Interviewer: The target is Bgt-51729 from Blumeria graminis: MKFLGAASTGAITSLLLLVPAALGTQVYTCYRSQPLSKALIDDLARYATADQVYENDPGYGDRQVHKTHRFSKNKDATGSVDYLIQIVGPQNTIMVFEYSSHSWLECPLS

The starting nanobody, numbered sequentially along its chain, is: QVQLQESGGGLVQAGGSLRLSCAASGSISSPDPMGWYRQAPGKQREFVAISILDFYSYAGSVKGRFTISRDNAKNTVYLQMNSLEPEDTAVYYCNVIKGNVEYWGQGTQVTVSA

Modelled complex:
């Protein structure tokens, strides 16, 4: 995967294609990855726990993160794409992040 | 509706390896999560690993030592366990989630001697 291709696709393609999916088909749109379905994220969120909430996580101290789950996908023989699910706030809202360029980038739901 | 059969457990010395298998009967597909849990005597059952489609995750205590893999044509999930430690001693359970219903196997004993 080319560095510029992943960065450009995630940044530019997402902005140019801000037409969200239909209400019956929601996806999380990440910077480098293809969209992640809400059904997949709901299944993975079942494994979130409170004992892996870290100070370097996005939004630490600014919002109430109850639980997290980290999962991965191989992208080639030498690397993987890492993801973070957070369960936040009084409504237990799910947030999803992709690790890229030394930080967690939010994958908005649309 | 789904039955799970674990195999591959046994007694092994520290530093050794084992490979667990879990065969599922019934209709299981790639989006159905399949995974492994374990329970040591006197402890709560804990998550070990899960596979959904081409995604995976591991408990921190086993990452780098254990590898989950899945053969969807055989409805089977595997757990390759390397660099085993006595703390890995437990009954290992296979799990699948289908239609919001959790299915569990009967478990296979893994014992790691010092």
């Amino acid at each position: 995967m080319k560095f510029l291709g992943a960065a450009s696709t995630g940044a530019i393609t997402s902005l140019l294609l801000l037409v969200p999916a239909a209400l019956g088909t929601q996806v999380y749109t990440c910077y480098r990855s293809q969209p992640l379905s809400k059904a997949l994220i709901d299944d993975l969120a079942r494994y979130a726990t409170a004992d892996q909430v870290y100070e370097n996580d996005p939004g630490y101290g600014d919002r109430q993160v109850h639980k997290t789950h980290r999962f991965s996908k191989n992208k080639d023989a030498t690397g993987s794409v890492d993801y973070l699910i957070q369960i936040v706030g009084p409504q237990n809202t799910i947030m999803v992040f992709e690790y890229s360029s030394h930080s967690w980038l939010e994958c908005p739901l649309s | 509706q789904v039955q799970l059969q674990e195999s591959g457990g046994g007694l092994v010395q520290a530093g050794g390896s084992l490979r667990l298998s879990c065969a599922a009967s019934g209709s299981i597909s790639s989006p159905d999560p399949m995974g492994w849990y374990r329970q040591a005597p006197g402890k709560q059952r804990e998550f070990v690993a899960i596979s959904i489609l081409d995604f995976y995750s591991y408990a921190g205590s086993v990452k780098g030592r254990f590898t989950i893999s899945r053969d969807n044509a055989k409805n089977t999930v595997y757990l390759q366990m390397n660099s085993l430690e006595p703390e890995d001693t437990a009954v290992y359970y296979c799990n699948v989630i289908k239609g919001n219903v959790e299915y569990w196997g009967q478990g296979t004993q893994v014992t790691v001697s010092a």

Designer: All structures and outcomes here are model predictions, so experiments might show different effects on binding.

Interviewer: The first trial changes the binder's Asp54 to Tyr and Ser57 to Gly. What do the original residues touch?

Designer: Both are in CDR2. Asp54 forms a salt bridge with the target's Lys73, while Ser57 hydrogen-bonds to its His69 and rests against its Phe71. The pair is predicted to destabilize the complex severely, and no reliable binding arrangement emerges. Losing a charge and a hydroxyl together could remove two polar anchors.

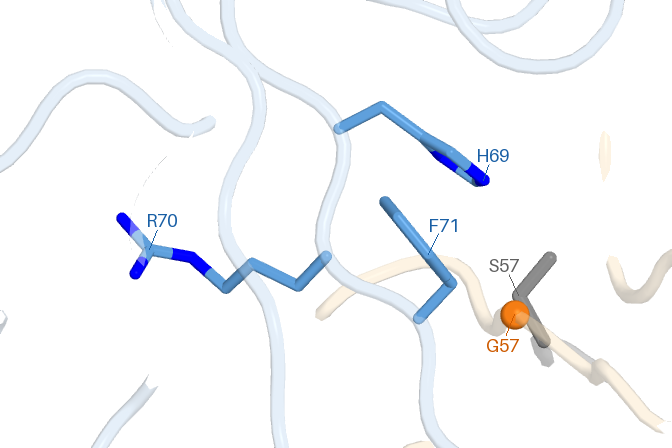
Ser57 to Gly beside target His69 and Phe71, with the old side chain gray, the new one orange and target residues blue. Dashes in these pictures mark polar contacts in a single prediction; the discussion ignores those that don't recur across predictions.

Interviewer: What about Pro31 to Leu, again with Ser57 to Gly?

Designer: Pro31, in CDR1, only grazes the target's Asp43. Computed binding drops sharply, and the model cannot place the binder with confidence. The shared glycine is a suspect, since it removes the hydroxyl and loosens the backbone, but it is never tested alone.

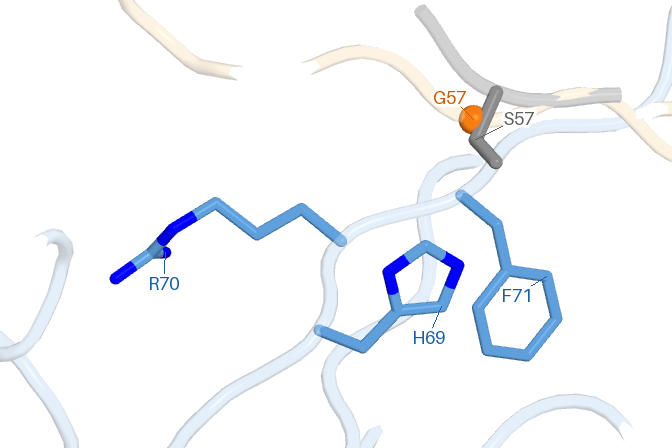
Ser57 to Gly near target His69, Arg70 and Phe71.

Interviewer: And Pro31 to Tyr with Phe55 to Trp?

Designer: Phe55, in CDR2, nestles among the target's Leu36, Leu40, Phe71, Lys73 and Tyr83. This variant comes out far behind in the prediction, with no dependable pose. Tryptophan may be too bulky for that largely hydrophobic pocket, though Tyr31 could also contribute.

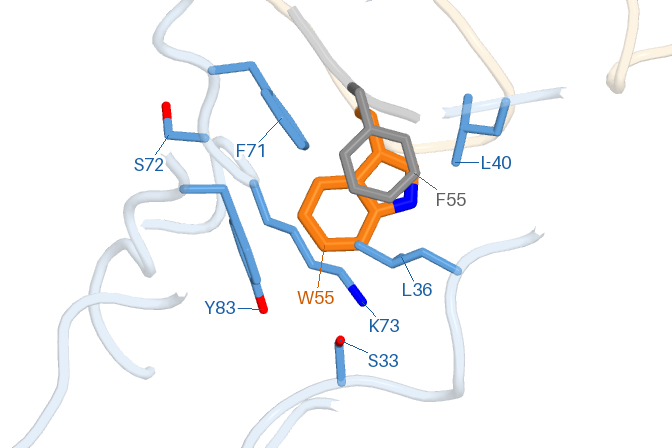
Phe55 to Trp among target Leu36, Leu40, Phe71, Lys73 and Tyr83.

Interviewer: Next is Asp54 to Glu with Phe55 to Tyr.

Designer: These are the binder's salt bridge to target Lys73 and its pocket ring. The modelled interaction gets stronger, making this the best design so far. Glu54 lies against Lys73 without the salt bridge, and Tyr55 keeps the same pocket neighbors. Preserving the charge and ring shape probably keeps the fit, but the contacts don't explain the gain.

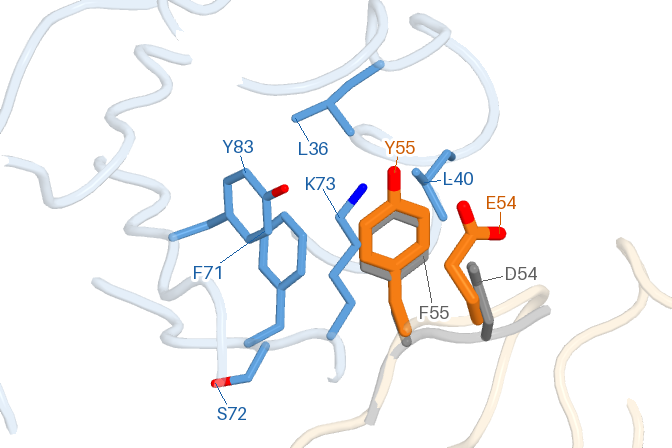
Phe55 to Tyr and Asp54 to Glu near target Leu40, Phe71, Lys73 and Tyr83.

Interviewer: From that design, what do Pro31 to Asp and Tyr56 to Leu do?

Designer: Pro31 now has no lasting contact. Tyr56, in CDR2, pairs its backbone with the target's Ser72, lies along Ser72, Lys73 and Asn74, and hydrogen-bonds to Asn74. The replacements are predicted to impair binding greatly. Asp31 finds no partner, Leu56 keeps only the backbone bond, and the binder's Tyr37 loses a hydrogen bond to target Tyr47. Leucine probably cannot replace a flat ring with a polar tip.

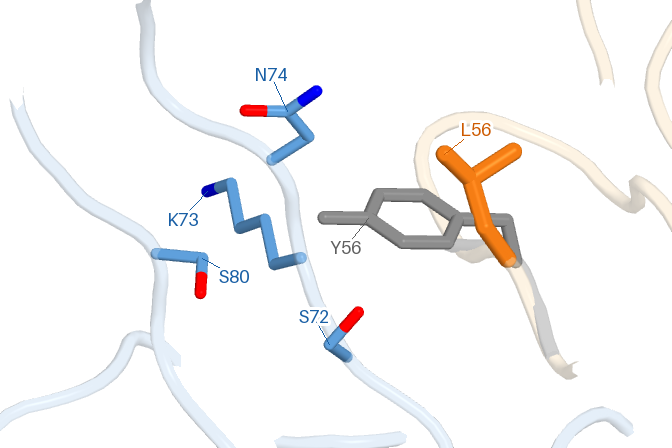
Tyr56 to Leu beside target Ser72, Lys73 and Asn74.

Interviewer: How about Tyr55 to Met and Tyr56 to Trp?

Designer: One binder ring fills the pocket, and the other lies along the target strand around Lys73. The modelled interaction gets much weaker, leaving the pose uncertain. Methionine is hydrophobic but flexible, and tryptophan places its polar group differently, so both fits may suffer.

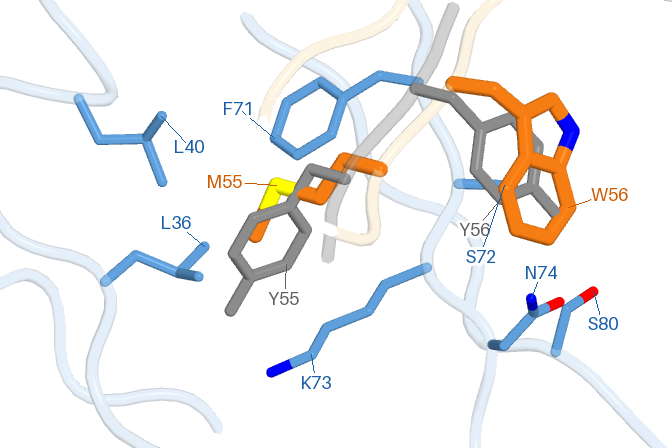
Tyr55 to Met and Tyr56 to Trp near target Leu40, Phe71, Lys73 and Asn74.

Interviewer: And Tyr55 to Ile with Tyr56 to Phe?

Designer: From the same pocket and strand contacts, computed binding goes down steeply. No trustworthy pose remains. Phenylalanine lacks the hydroxyl that likely reaches target Asn74, but branched isoleucine may also fill the pocket poorly, so this doesn't isolate the hydroxyl's value.

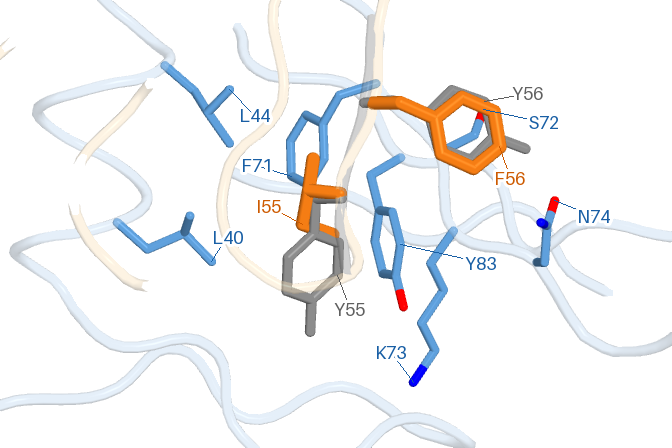
Tyr55 to Ile and Tyr56 to Phe, overlaid on the earlier pose near target Phe71, Lys73 and Asn74.

Interviewer: What happens with Ser57 to Ala and Asn100 to Trp?

Designer: Ser57 bonds to target His69 and touches both it and Phe71, while Asn100, in CDR3, just brushes target Arg46. The variant falls far behind in the prediction. Ala57 retains only Phe71, Trp100 still merely skims Arg46, and the bond from binder Tyr37 to target Tyr47 disappears. The serine hydroxyl probably matters, and the added bulk offers no evident compensation.

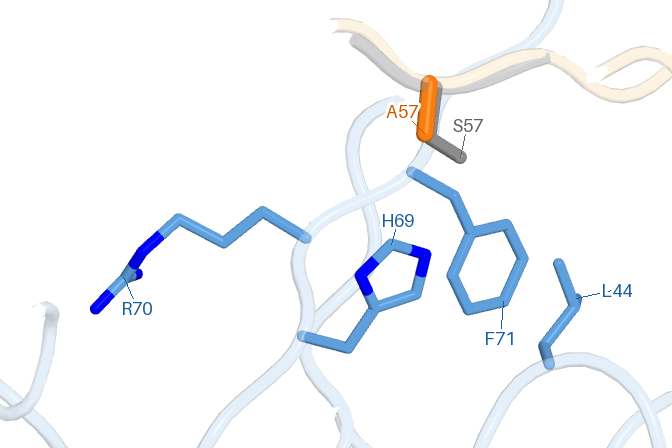
Ser57 to Ala near target Leu44, His69 and Phe71.

Interviewer: Then Tyr56 to Gly with Glu102 to Leu?

Designer: Tyr56 holds the target's Ser72 through Asn74, whereas Glu102, in CDR3, has no regular partner. This is predicted to destabilize the complex greatly, and the binder finds no convincing position. Glycine removes the whole ring and may make the backbone pairing harder to maintain.

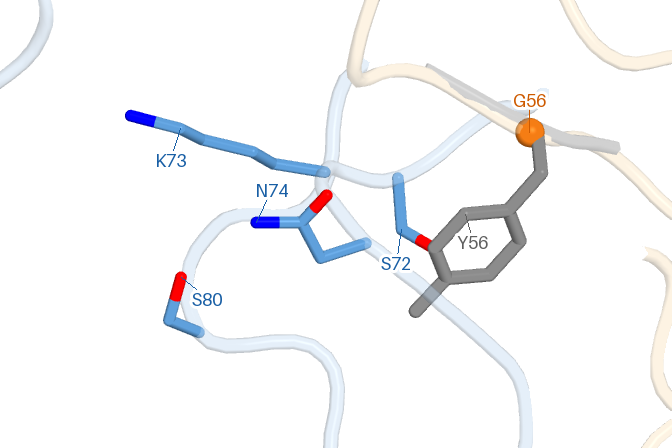
Tyr56 to Gly beside target Ser72, Lys73 and Asn74.

Interviewer: What about Glu54 to Gln and Tyr55 to Lys?

Designer: Both binder residues touch target Lys73, Tyr55 from within the pocket. The modelled interaction weakens drastically, with no reliable pose. Removing a negative charge and adding a positive one beside a lysine is probably unfavorable, as is burying charge among leucines.

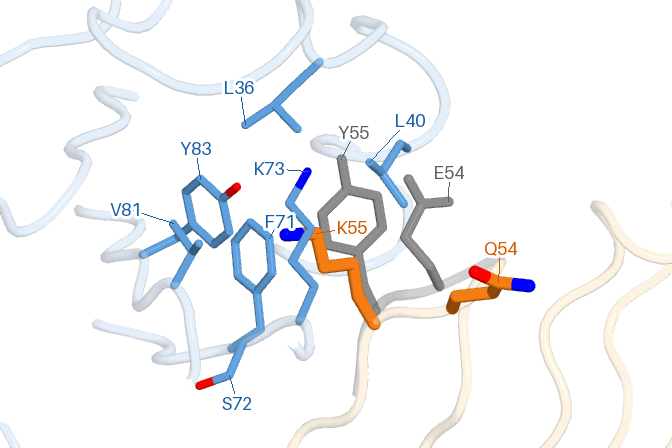
Tyr55 to Lys and Glu54 to Gln, overlaid on the earlier pose near target Leu36, Leu40 and Lys73.

Interviewer: And Pro31 to Ala with Gly99 to Glu?

Designer: Neither the CDR1 proline nor the CDR3 glycine touches the target consistently. Computed binding goes up, and both replacements join the best design so far. Ala31 grazes target Asp43, Glu99 has no stable contact, and binder Ile97 now rests against target Arg46. The loops may settle differently, though neither replacement can take sole credit. Binder Tyr37 loses its bond to target Tyr47 here too, so that bond seems dispensable.

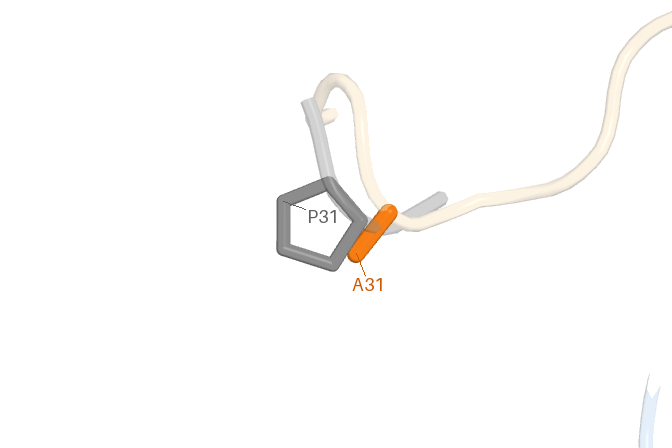
Pro31 to Ala, with no target residue close enough to be drawn.

Interviewer: Building on that, what do Tyr56 to Val and Asn100 to Phe give?

Designer: Tyr56 has its usual strand contacts, and in this design Asn100 hydrogen-bonds to target Arg46. Predicted binding is badly impaired. Val56 keeps only the backbone bond to target Ser72, and Phe100 has no lasting contact. Binder Pro33 and Ile52 also leave target Asp43, and Ile97 leaves Arg46. As with leucine, backbone pairing alone appears insufficient.

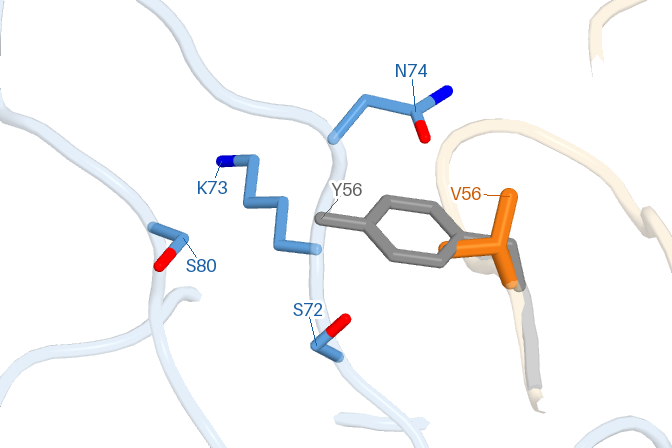
Tyr56 to Val near target Ser72, Lys73 and Asn74.

Interviewer: How does Tyr56 to Leu fare with Ser57 to His?

Designer: Together the original residues span the target strand from His69 to Asn74. The pair comes out far behind in the prediction, without a settled pose. Leucine gives up the ring, and histidine may be too large to reproduce serine's bond.

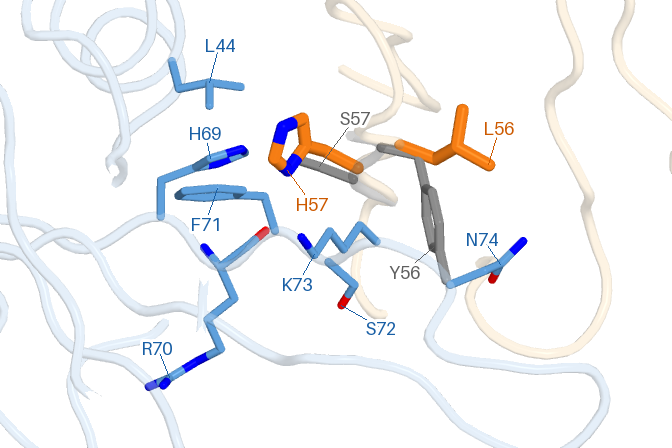
Tyr56 to Leu and Ser57 to His, overlaid on the earlier pose near target His69, Phe71 and Asn74.

Interviewer: And Tyr55 to Leu with Tyr56 to Asn?

Designer: These again replace the pocket ring and the strand ring. Computed binding falls a long way, and the placement becomes unreliable. Leucine keeps hydrophobicity and asparagine can hydrogen-bond, but each probably lacks the necessary reach and flat surface.

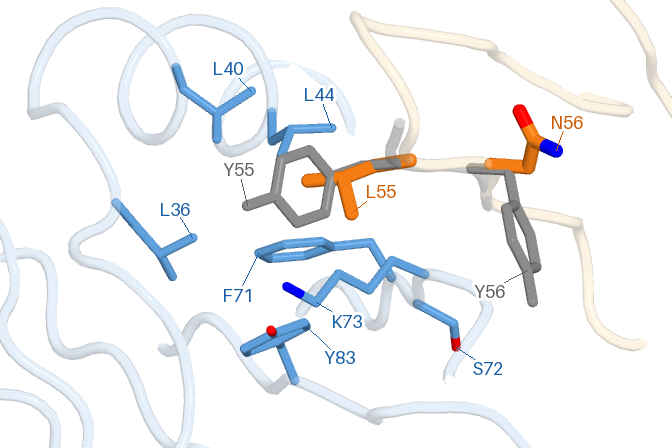
Tyr55 to Leu and Tyr56 to Asn, overlaid on the earlier pose near target Leu40, Phe71 and Lys73.

Interviewer: What about Ile52 to Val and Ser57 to Arg?

Designer: Ile52, in CDR2, leans on the target's helical Leu40, Asp43 and Leu44, while Ser57 bonds to its His69. The complex is predicted to be far less stable, with no clear pose. Valine may leave a gap against the helix, and arginine may crowd serine's site.

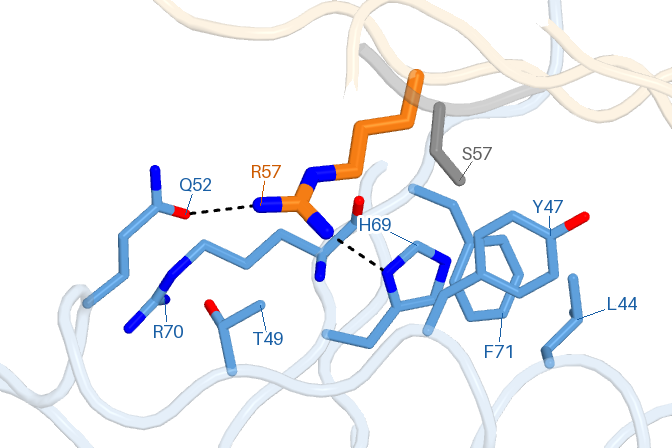
Ser57 to Arg among target Leu44, Tyr47, His69 and Phe71.

Interviewer: And Ser57 to Asn with Ile97 to Thr?

Designer: Ser57 sits against target His69 and Phe71, and Ile97, in CDR3, against target Arg46. The modelled interaction becomes much weaker, and no pose is convincing. Polarity alone may not suffice at binder position 57, although shortening Ile97 could also cost packing.

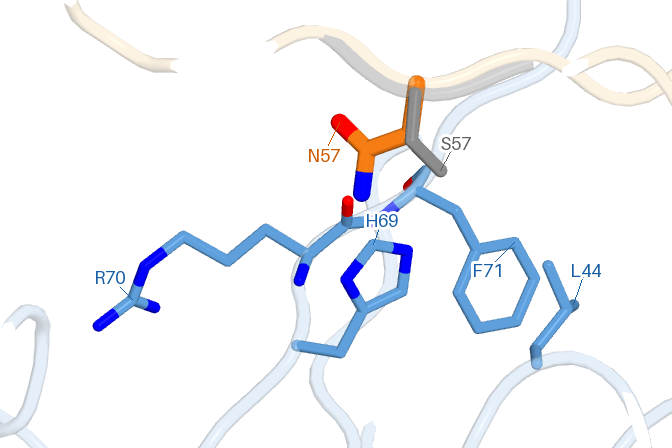
Ser57 to Asn, overlaid on the earlier pose near target His69 and Phe71.

Interviewer: Next comes Ile50 to Phe with Tyr55 to Trp.

Designer: Ile50, in CDR2, touches the target's Tyr47, and Tyr55 occupies the pocket. The combination is predicted to impair binding severely, leaving the arrangement unresolved. Both side chains grow, so crowding is plausible, and it fits the earlier result with Trp55.

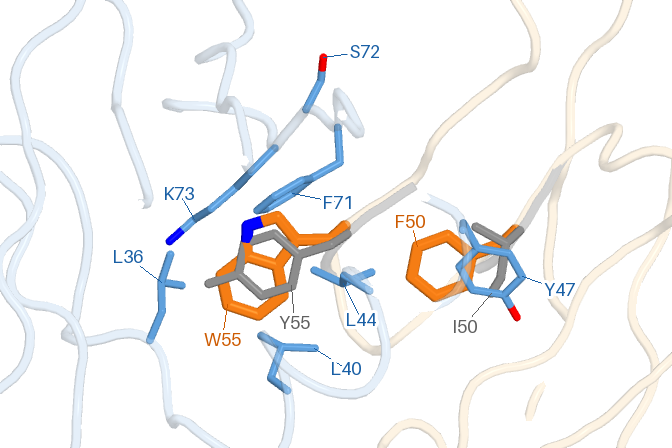
Tyr55 to Trp and Ile50 to Phe near target Leu40, Tyr47 and Phe71.

Interviewer: What about Gly35 to Thr and Ile50 to Ala?

Designer: Gly35, in CDR1, has no steady partner, while Ile50 meets target Tyr47. This variant comes out ahead in the prediction, and both replacements stay. Thr35 touches Tyr47 and hydrogen-bonds to it, while Ala50 remains in contact. Shrinking one side chain may make room for the other, so they could work as a pair.

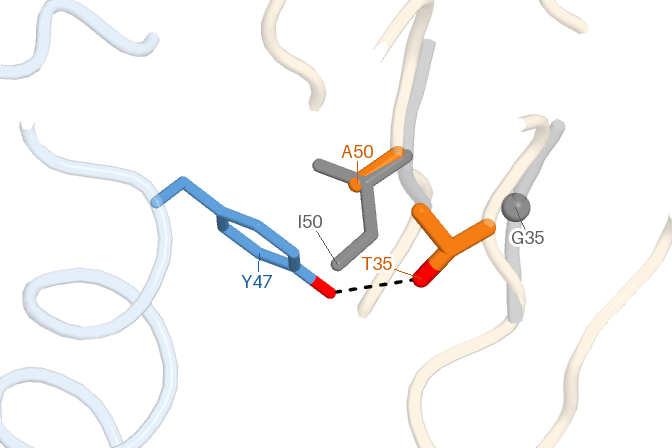
Ile50 to Ala and Gly35 to Thr around target Tyr47.

Interviewer: Which design is best overall?

Designer: That one, carrying Ala31, Thr35, Ala50, Glu54, Tyr55 and Glu99. It comes out far ahead of the start in the prediction, with a confidently modelled interface.

Its sequence is: QVQLQESGGGLVQAGGSLRLSCAASGSISSADPMTWYRQAPGKQREFVAASILEYYSYAGSVKGRFTISRDNAKNTVYLQMNSLEPEDTAVYYCNVIKENVEYWGQGTQVTVSA

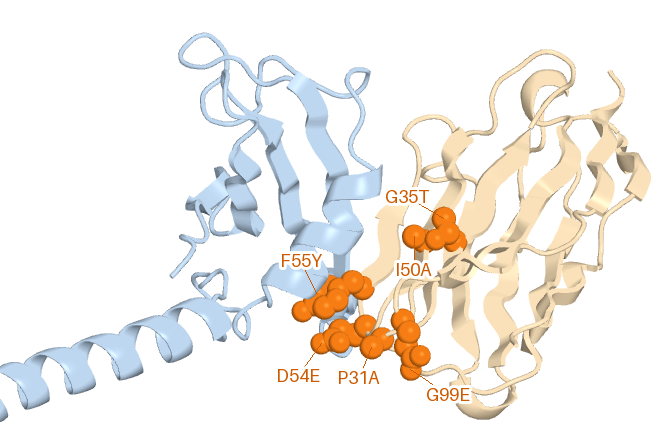
The final complex, with the target pale blue, the binder pale orange and side chains that differ from the start as orange spheres.

Interviewer: What does this target want from a binder?

Designer: The predictions favor a CDR2 that fits both the target's helix and its strand, though paired replacements make individual preferences inferences. Binder position 55 suits tyrosine or phenylalanine in the pocket of target Leu36, Leu40, Phe71, Lys73 and Tyr83. Binder Tyr56 supplies backbone pairing with target Ser72 and a bond to Asn74, while binder Ser57 offers a small hydroxyl to target His69. An acidic residue at binder position 54 suits target Lys73.

On the helix, the predictions favor binder Ile52 against target Leu40, Asp43 and Leu44, with binder Pro33 also on Asp43. Target Tyr47 is best met by the binder's polar Thr35, small Ala50 and framework Phe47. They argue against replacing the binder's Tyr56 or Ser57, putting tryptophan or a non-aromatic residue at its position 55, and adding bulk at its position 50.